# Editing a minibinder against a tetracycline repressor-like domain

This site posed a mixed chemical problem: covering nonpolar helical surfaces while accommodating the charged and polar groups around them. The target was a Tetracyclin repressor-like C-terminal domain-containing protein from Streptomycetaceae, and the binder had 64 residues. All structures and binding effects here were computed, not measured.

Target sequence: MGYPFQSADRSRTLWDPALSVGQTYVALARKVGEQYGLPTGLTENERLGGSDVDLTVFQQFTQGVYDRYCSTNNFVLHGLLRGLLLTSIVILEKGGGSVARNHQWEGGLLDDLDAYVRAMWTD

Starting binder: DESIAAALFRFFDFLLKTKEGQRLFDDDFDDEDGTGETRELRANFSRFRSFLFSDDFDAFLRSA

Computed backbone of the complex, before any changes:
Amino acid sequence: MGYPFQSADRSRTLWDPALSVGQTYVALARKVGEQYGLPTGLTENERLGGSDVDLTVFQQFTQGVYDRYCSTNNFVLHGLLRGLLLTSIVILEKGGGSVARNHQWEGGLLDDLDAYVRAMWTD
Amino acid sequence: DESIAAALFRFFDFLLKTKEGQRLFDDDFDDEDGTGETRELRANFSRFRSFLFSDDFDAFLRSA
Repeated sequence: MGYPFQSADRSRTLWDPALSVGQTYVALARKVGEQYGLPTGLTENERLGGSDVDLTVFQQFTQGVYDRYCSTNNFVLHGLLRGLLLTSIVILEKGGGSVARNHQWEGGLLDDLDAYVRAMWTD
Repeated sequence: DESIAAALFRFFDFLLKTKEGQRLFDDDFDDEDGTGETRELRANFSRFRSFLFSDDFDAFLRSA
């Protein structure tokens, strides 16, 4: 049983993990968003399950997390944010968006992006 | 405390990097078919979720 992330117009499925994985991602995103004042753009779809993704708001969320990742030297915070951020970037890119890469230092963040893409994009 | 948190976040990153990890936790009645590695992964995921919903996580996130 999956937890599909769909564009708000339902034209695309952006990510379809197992139920518990998707629920855990949403919980993490909301907690981080609350701490940093960033709305996630994720709305639970009670009828179909999963989340609808407002790609405009979600782009801003993803950018905000990216900015925080690149602006801190806290090693444990990098670990916390890494899984959330890379997952969010892949969802956003599947929906046609991107983060503005406006930091000189990224700490090797994107070294694993291809692995995330391979794991998350459906055939 | 911080070393435990770092280990759990490293586990979450590892789990997300693979289709197998992302689908390992489908609710399935047939838990007996799992290998020792599969059972360990499920236990670690449960620990991660417990930490995520704990006051310790909230405190860490506020302090970081």

Each step edited the parent, meaning the best design so far. Residues belong to the binder unless marked as the target's.

## Step 1: L15I, F25H, L52K

L15 grazed target V21, F25 brushed target A18, S20 and V21, and L52 rested against target L28. With L15I, F25H and L52K applied, binding was predicted to weaken sharply, so the parent stayed. No reliable bound arrangement emerged. A charge beside target L28 may have been costly, but no edit was isolated.

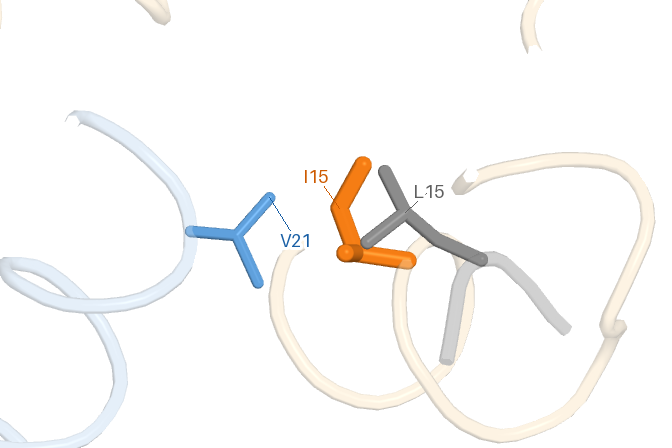
L15I beside target V21, with the old side chain gray, the new one orange and target residues blue. The close-ups each come from a single predicted structure, whose polar contacts are dashed; the text follows the consensus of the predictions, so the two can differ.

## Step 2: F25A

F25A alone removed the loop ring that skimmed target A18, S20 and V21. Engineered into the parent, it tightened predicted binding and was kept. A25 retained only a light touch on target A18. The ring probably contributed too little to justify its bulk.

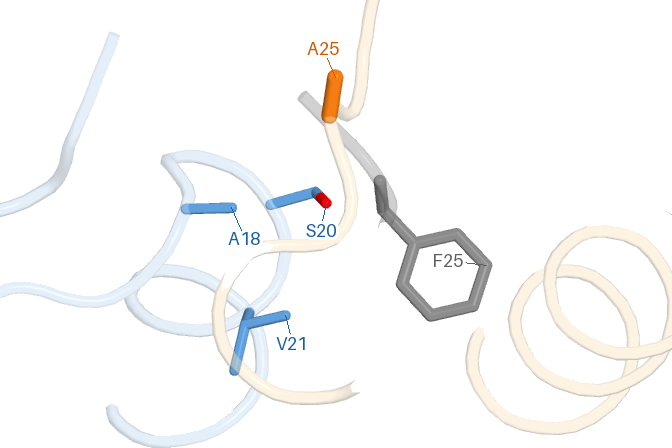
F25A near target A18, S20 and V21.

## Step 3: A25V, F45P, L61F

A25 lay near target A18, F45 covered target S20, V21 and T24, and L61 met target K31, V32 and Q35. Together, A25V, F45P and L61F rendered the modelled binder far less sticky and were dropped. The variant could not be placed confidently. Proline, which removes the aromatic ring and can disrupt helix 3, was a plausible culprit.

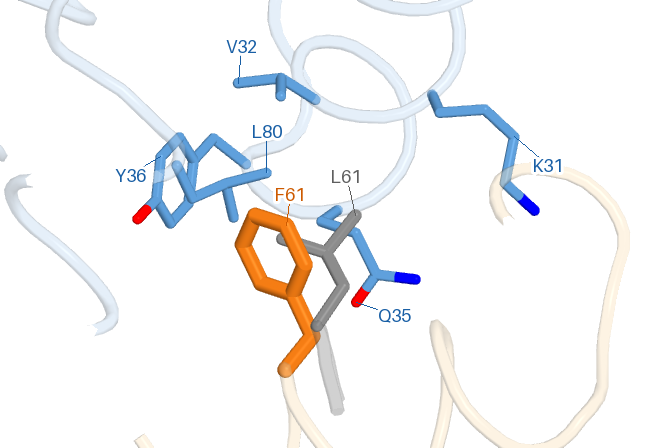
L61F among target K31, V32, Q35, Y36 and L80.

## Step 4: D26I, D27M

In the loop, D26 leaned on target S20, while D27 had no lasting partner. With D26I and D27M applied, the hold on the target was expected to weaken greatly, and both were discarded. No dependable complex emerged. Two new hydrophobic side chains may have unsettled this polar loop.

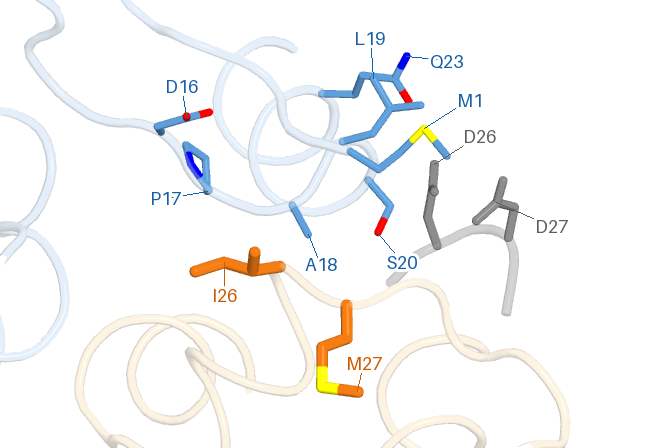
D26I and D27M laid onto the parent's pose, near target M1, A18 and S20.

## Step 5: F9W, K17Q, K19R

F9 touched target V76, G79 and L80. K17 formed a salt bridge with target D112 and lay along target A115 and Y116, while K19 met target A119 and the backbone of target R118. Introducing F9W, K17Q and K19R loosened predicted binding, so the parent stood.

W9 lost target V76, Q17 kept only target Y116, and R19 shifted to target T122. The missing salt bridge was one possible cause.

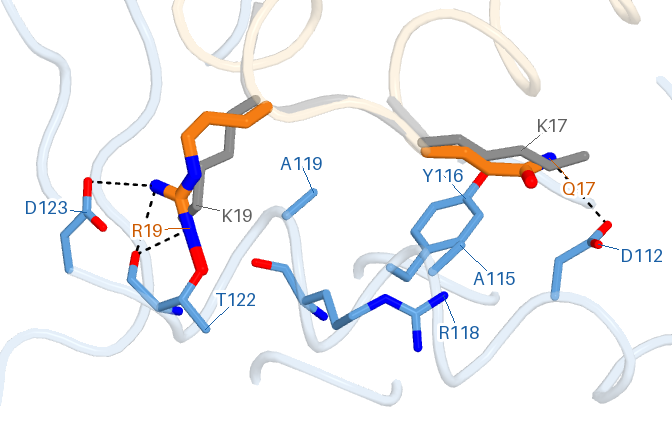
K19R and K17Q near target D112, Y116, R118 and T122.

## Step 6: R49Q

R49, on helix 3, hydrogen-bonded to target T24. R49Q left the modelled binder about as sticky as before and was not adopted. Glutamine also bonded to target T24, suggesting that this contact needed no positive charge.

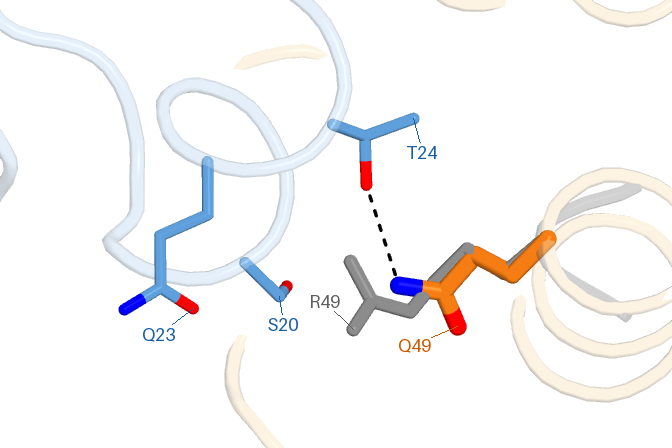
R49Q beside target S20, Q23 and T24.

## Step 7: K17P

K17P replaced the helix 1 lysine that engaged target D112, A115 and Y116. Binding was predicted to weaken, and lysine stayed. P17 touched only target A115, and E2, F12 and L16 also lost contacts. Proline probably distorted the helix besides removing the salt bridge.

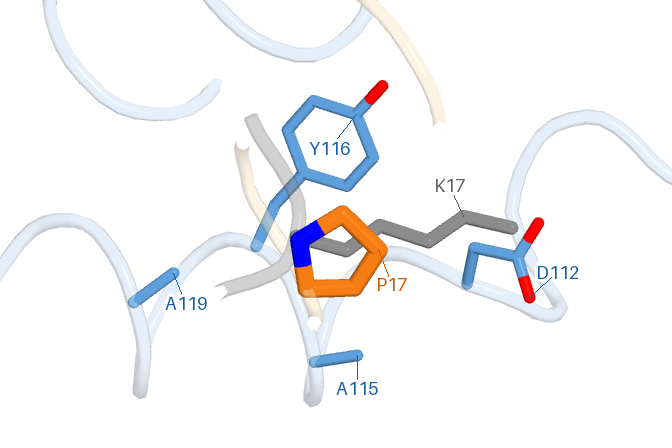
K17P facing target D112, A115 and Y116.

## Step 8: K19N, D26L, F53D

K19 contacted target R118 and A119, D26 target S20, and F53 target A27. Built into the parent, K19N, D26L and F53D greatly loosened computed binding and were rejected. N19 and L26 made only glancing contacts, and D53 had no steady partner. Aspartate likely suited the target's nonpolar alanine poorly, though any of these losses could have mattered.

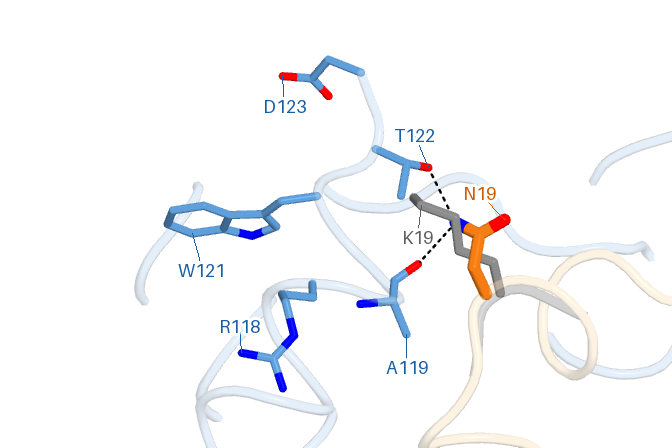
K19N near target R118, A119 and W121.

## Step 9: K19L, L61H

K19 hydrogen-bonded to the backbone of target R118, and L61 nestled against target K31, V32 and Q35. K19L with L61H made the binder far less sticky in the prediction, and neither was retained. There was no trustworthy pose to inspect. Removing a hydrogen-bond donor or making a packed position more polar could each have hurt.

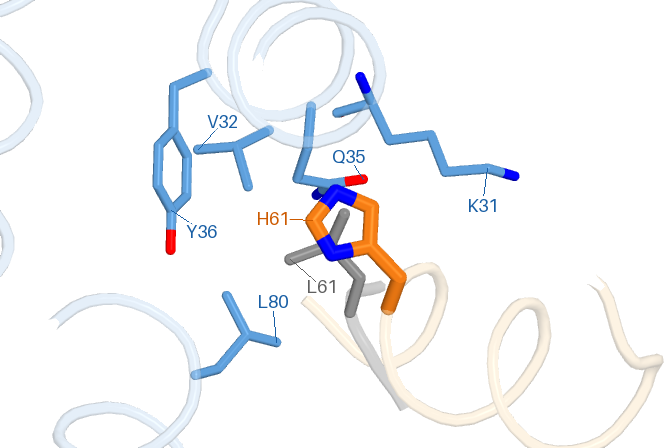
L61H laid onto the parent's pose, among target K31, V32 and Q35.

## Step 10: A6L, F29Y

A6, on helix 1, touched target V76, whereas loop residue F29 had no stable target contact. With A6L and F29Y applied, binding was predicted to strengthen, and both were carried forward. L6 reached target F75, while Y29 stayed off the interface. Added hydrophobic contact was the likelier explanation, although the edits were not separated.

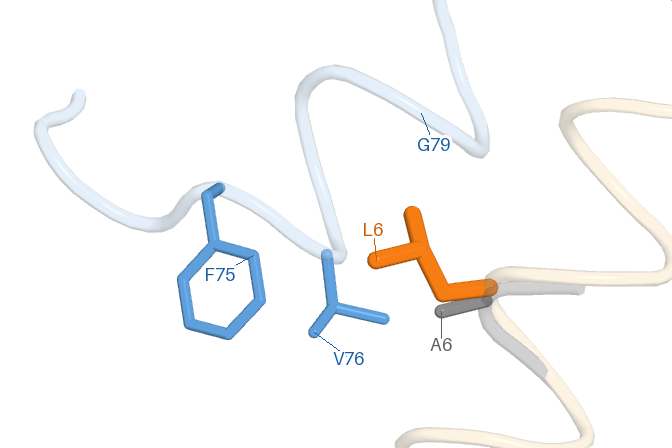
A6L beside target F75, V76 and G79.

## Step 11: K17Y

K17 still paired with target D112 and rested on target A115 and Y116. Engineered into the parent, K17Y loosened predicted binding severely and was dropped. Tyrosine kept the latter two contacts but lost the aspartate. Glutamine and proline had lost it too, which pointed to the charge pair as important.

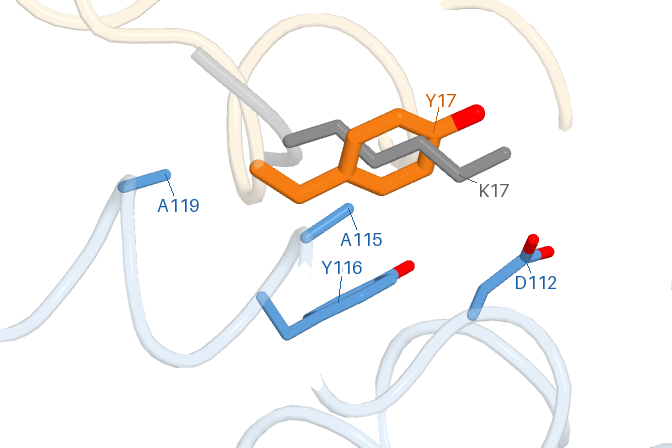
K17Y facing target D112, A115 and Y116.

## Step 12: Q22N, D30P, R62K

Q22 hydrogen-bonded to target W15, shared a backbone bond with target A18, and pressed against target W15 and A119. D30 had no steady partner, and R62 grazed target Q35. Q22N, D30P and R62K rendered the modelled binder stickier and gave a new parent.

N22 kept both hydrogen bonds with less packing, P30 and K62 gained no contacts, and K17 lost its packing against target D112. These contacts did not explain the gain.

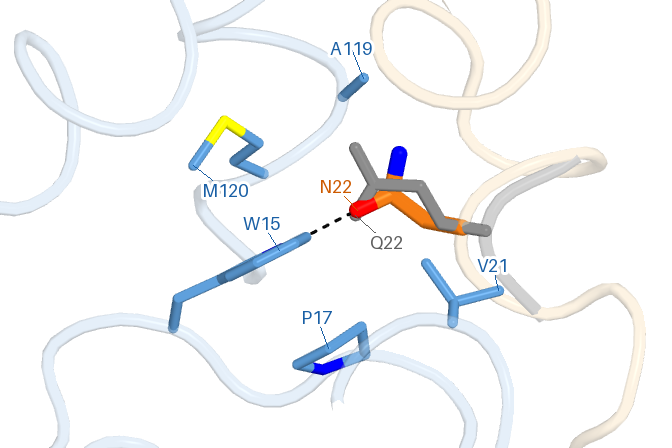
Q22N near target W15, P17 and A119.

## Step 13: F60R, L61F

On helix 4, F60 covered target V76, L77 and L80, and L61 met target K31, V32, Q35 and L80. With F60R and L61F applied, binding was expected to weaken substantially, so the parent remained. R60 made no lasting contact, while F61 traded target K31 for target Y36 and L77. Arginine probably suited the nonpolar patch poorly, but F61 could have shared the blame.

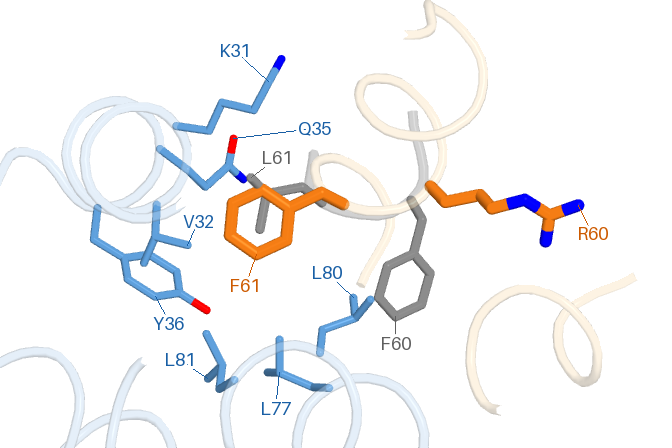
L61F and F60R near target V32, Y36, L77 and L80.

## Step 14: L6F, N22F, F60Y

L6 touched target F75, N22 bonded to target W15 and A18, and F60 covered target V76, L77 and L80. Adding L6F, N22F and F60Y greatly loosened modelled binding, and all were discarded. F6 kept its partner, F22 exchanged its hydrogen bonds for contact with target P17, and Y60 lost target L77. The lost hydrogen bonds plausibly contributed.

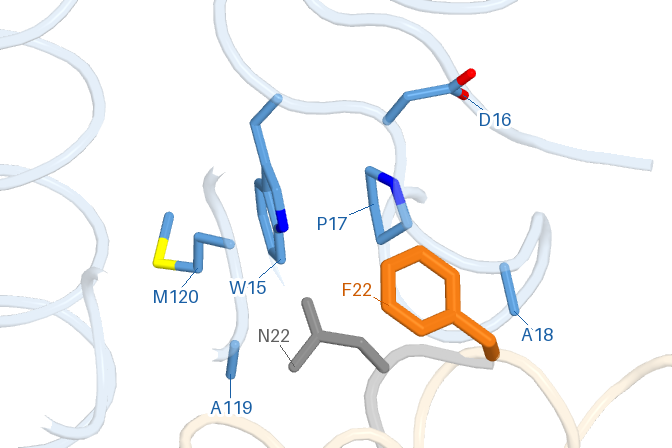
N22F beside target W15, P17 and A18.

## Step 15: D26F, F45Y

D26 now hydrogen-bonded to target M1 and touched target A18, while F45 covered target S20, V21 and T24. D26F with F45Y left the computed binder far less sticky, and neither was kept. F26 merely brushed target S20. Y45 hydrogen-bonded to its former partners but stopped packing against target V21 and T24. The new bonds apparently could not offset the combined losses.

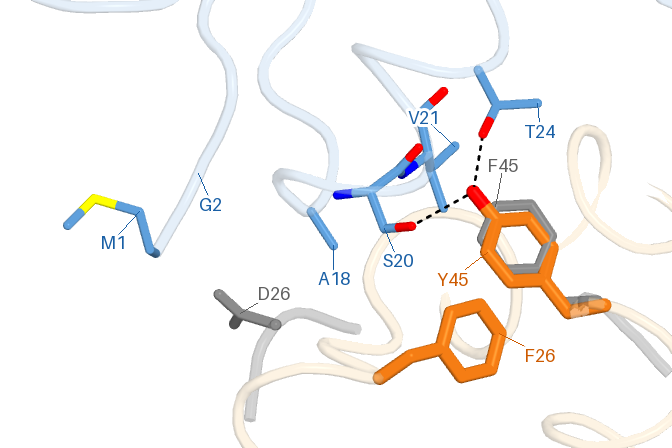
F45Y and D26F near target M1, S20, V21 and T24.

## Step 16: D13G, G36P

D13 formed a salt bridge with target R82 and a hydrogen bond to target Y116, but sat near the like charge of target D112. G36 had no steady target contact. With D13G and G36P applied, binding was predicted to strengthen, and both were kept.

G13 bonded to target Y116 through its backbone, P36 stayed off the interface, and K19, F57 and F60 lost contacts. Relief of charge repulsion or a stiffer backbone at P36 may have outweighed those losses and the missing salt bridge.

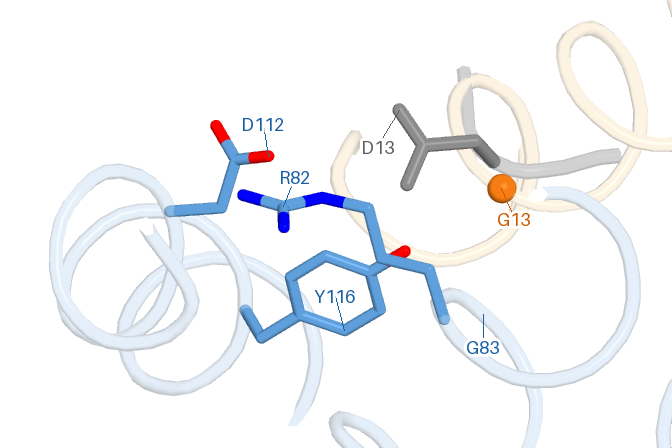
D13G among target R82, G83, D112 and Y116.

## The resulting design

The best design carried A6L, D13G, Q22N, F25A, F29Y, D30P, G36P and R62K. It was predicted to bind far better than the start, with a confidently modelled interface.

Final binder: DESIALALFRFFGFLLKTKEGNRLADDDYPDEDGTPETRELRANFSRFRSFLFSDDFDAFLKSA

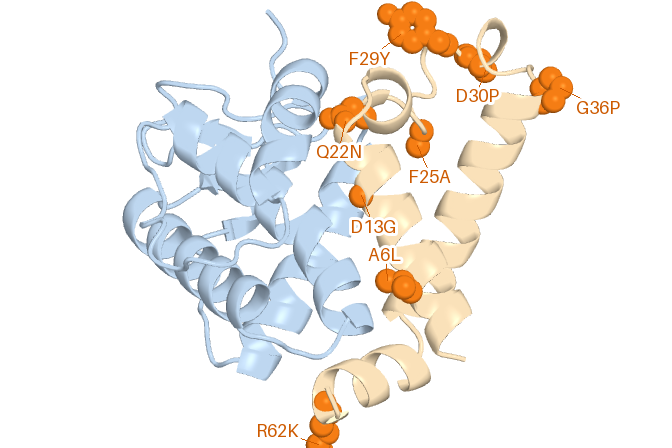
The final complex, with the target pale blue, the binder pale orange and side chains that differ from the start as orange spheres.

## What this target wants

The predictions favored a broad hydrophobic face. L6, F9 and F60 covered the target's F75 to L80 stretch, and L16 met target W15 and Y116. F12, F45, F48, L52, F53, F57 and L61 lined the target helix from S20 to Q35.

Among polar contacts, the best-supported preference was lysine at 17, opposite target D112. Favored designs also kept an amide at 22 for target W15, a hydrogen-bonding side chain at 49 for target T24, and D58 opposite target K31. Alanine beat phenylalanine at 25, and glycine at 13 belonged to a favorable pair of edits.

The predictions argued against proline or tyrosine at 17. Less certainly, because these edits came in groups, they disfavored charges at 52, 53 or 60, hydrophobic residues at 22 or 26, and the replacements tried for K19, F45 and L61.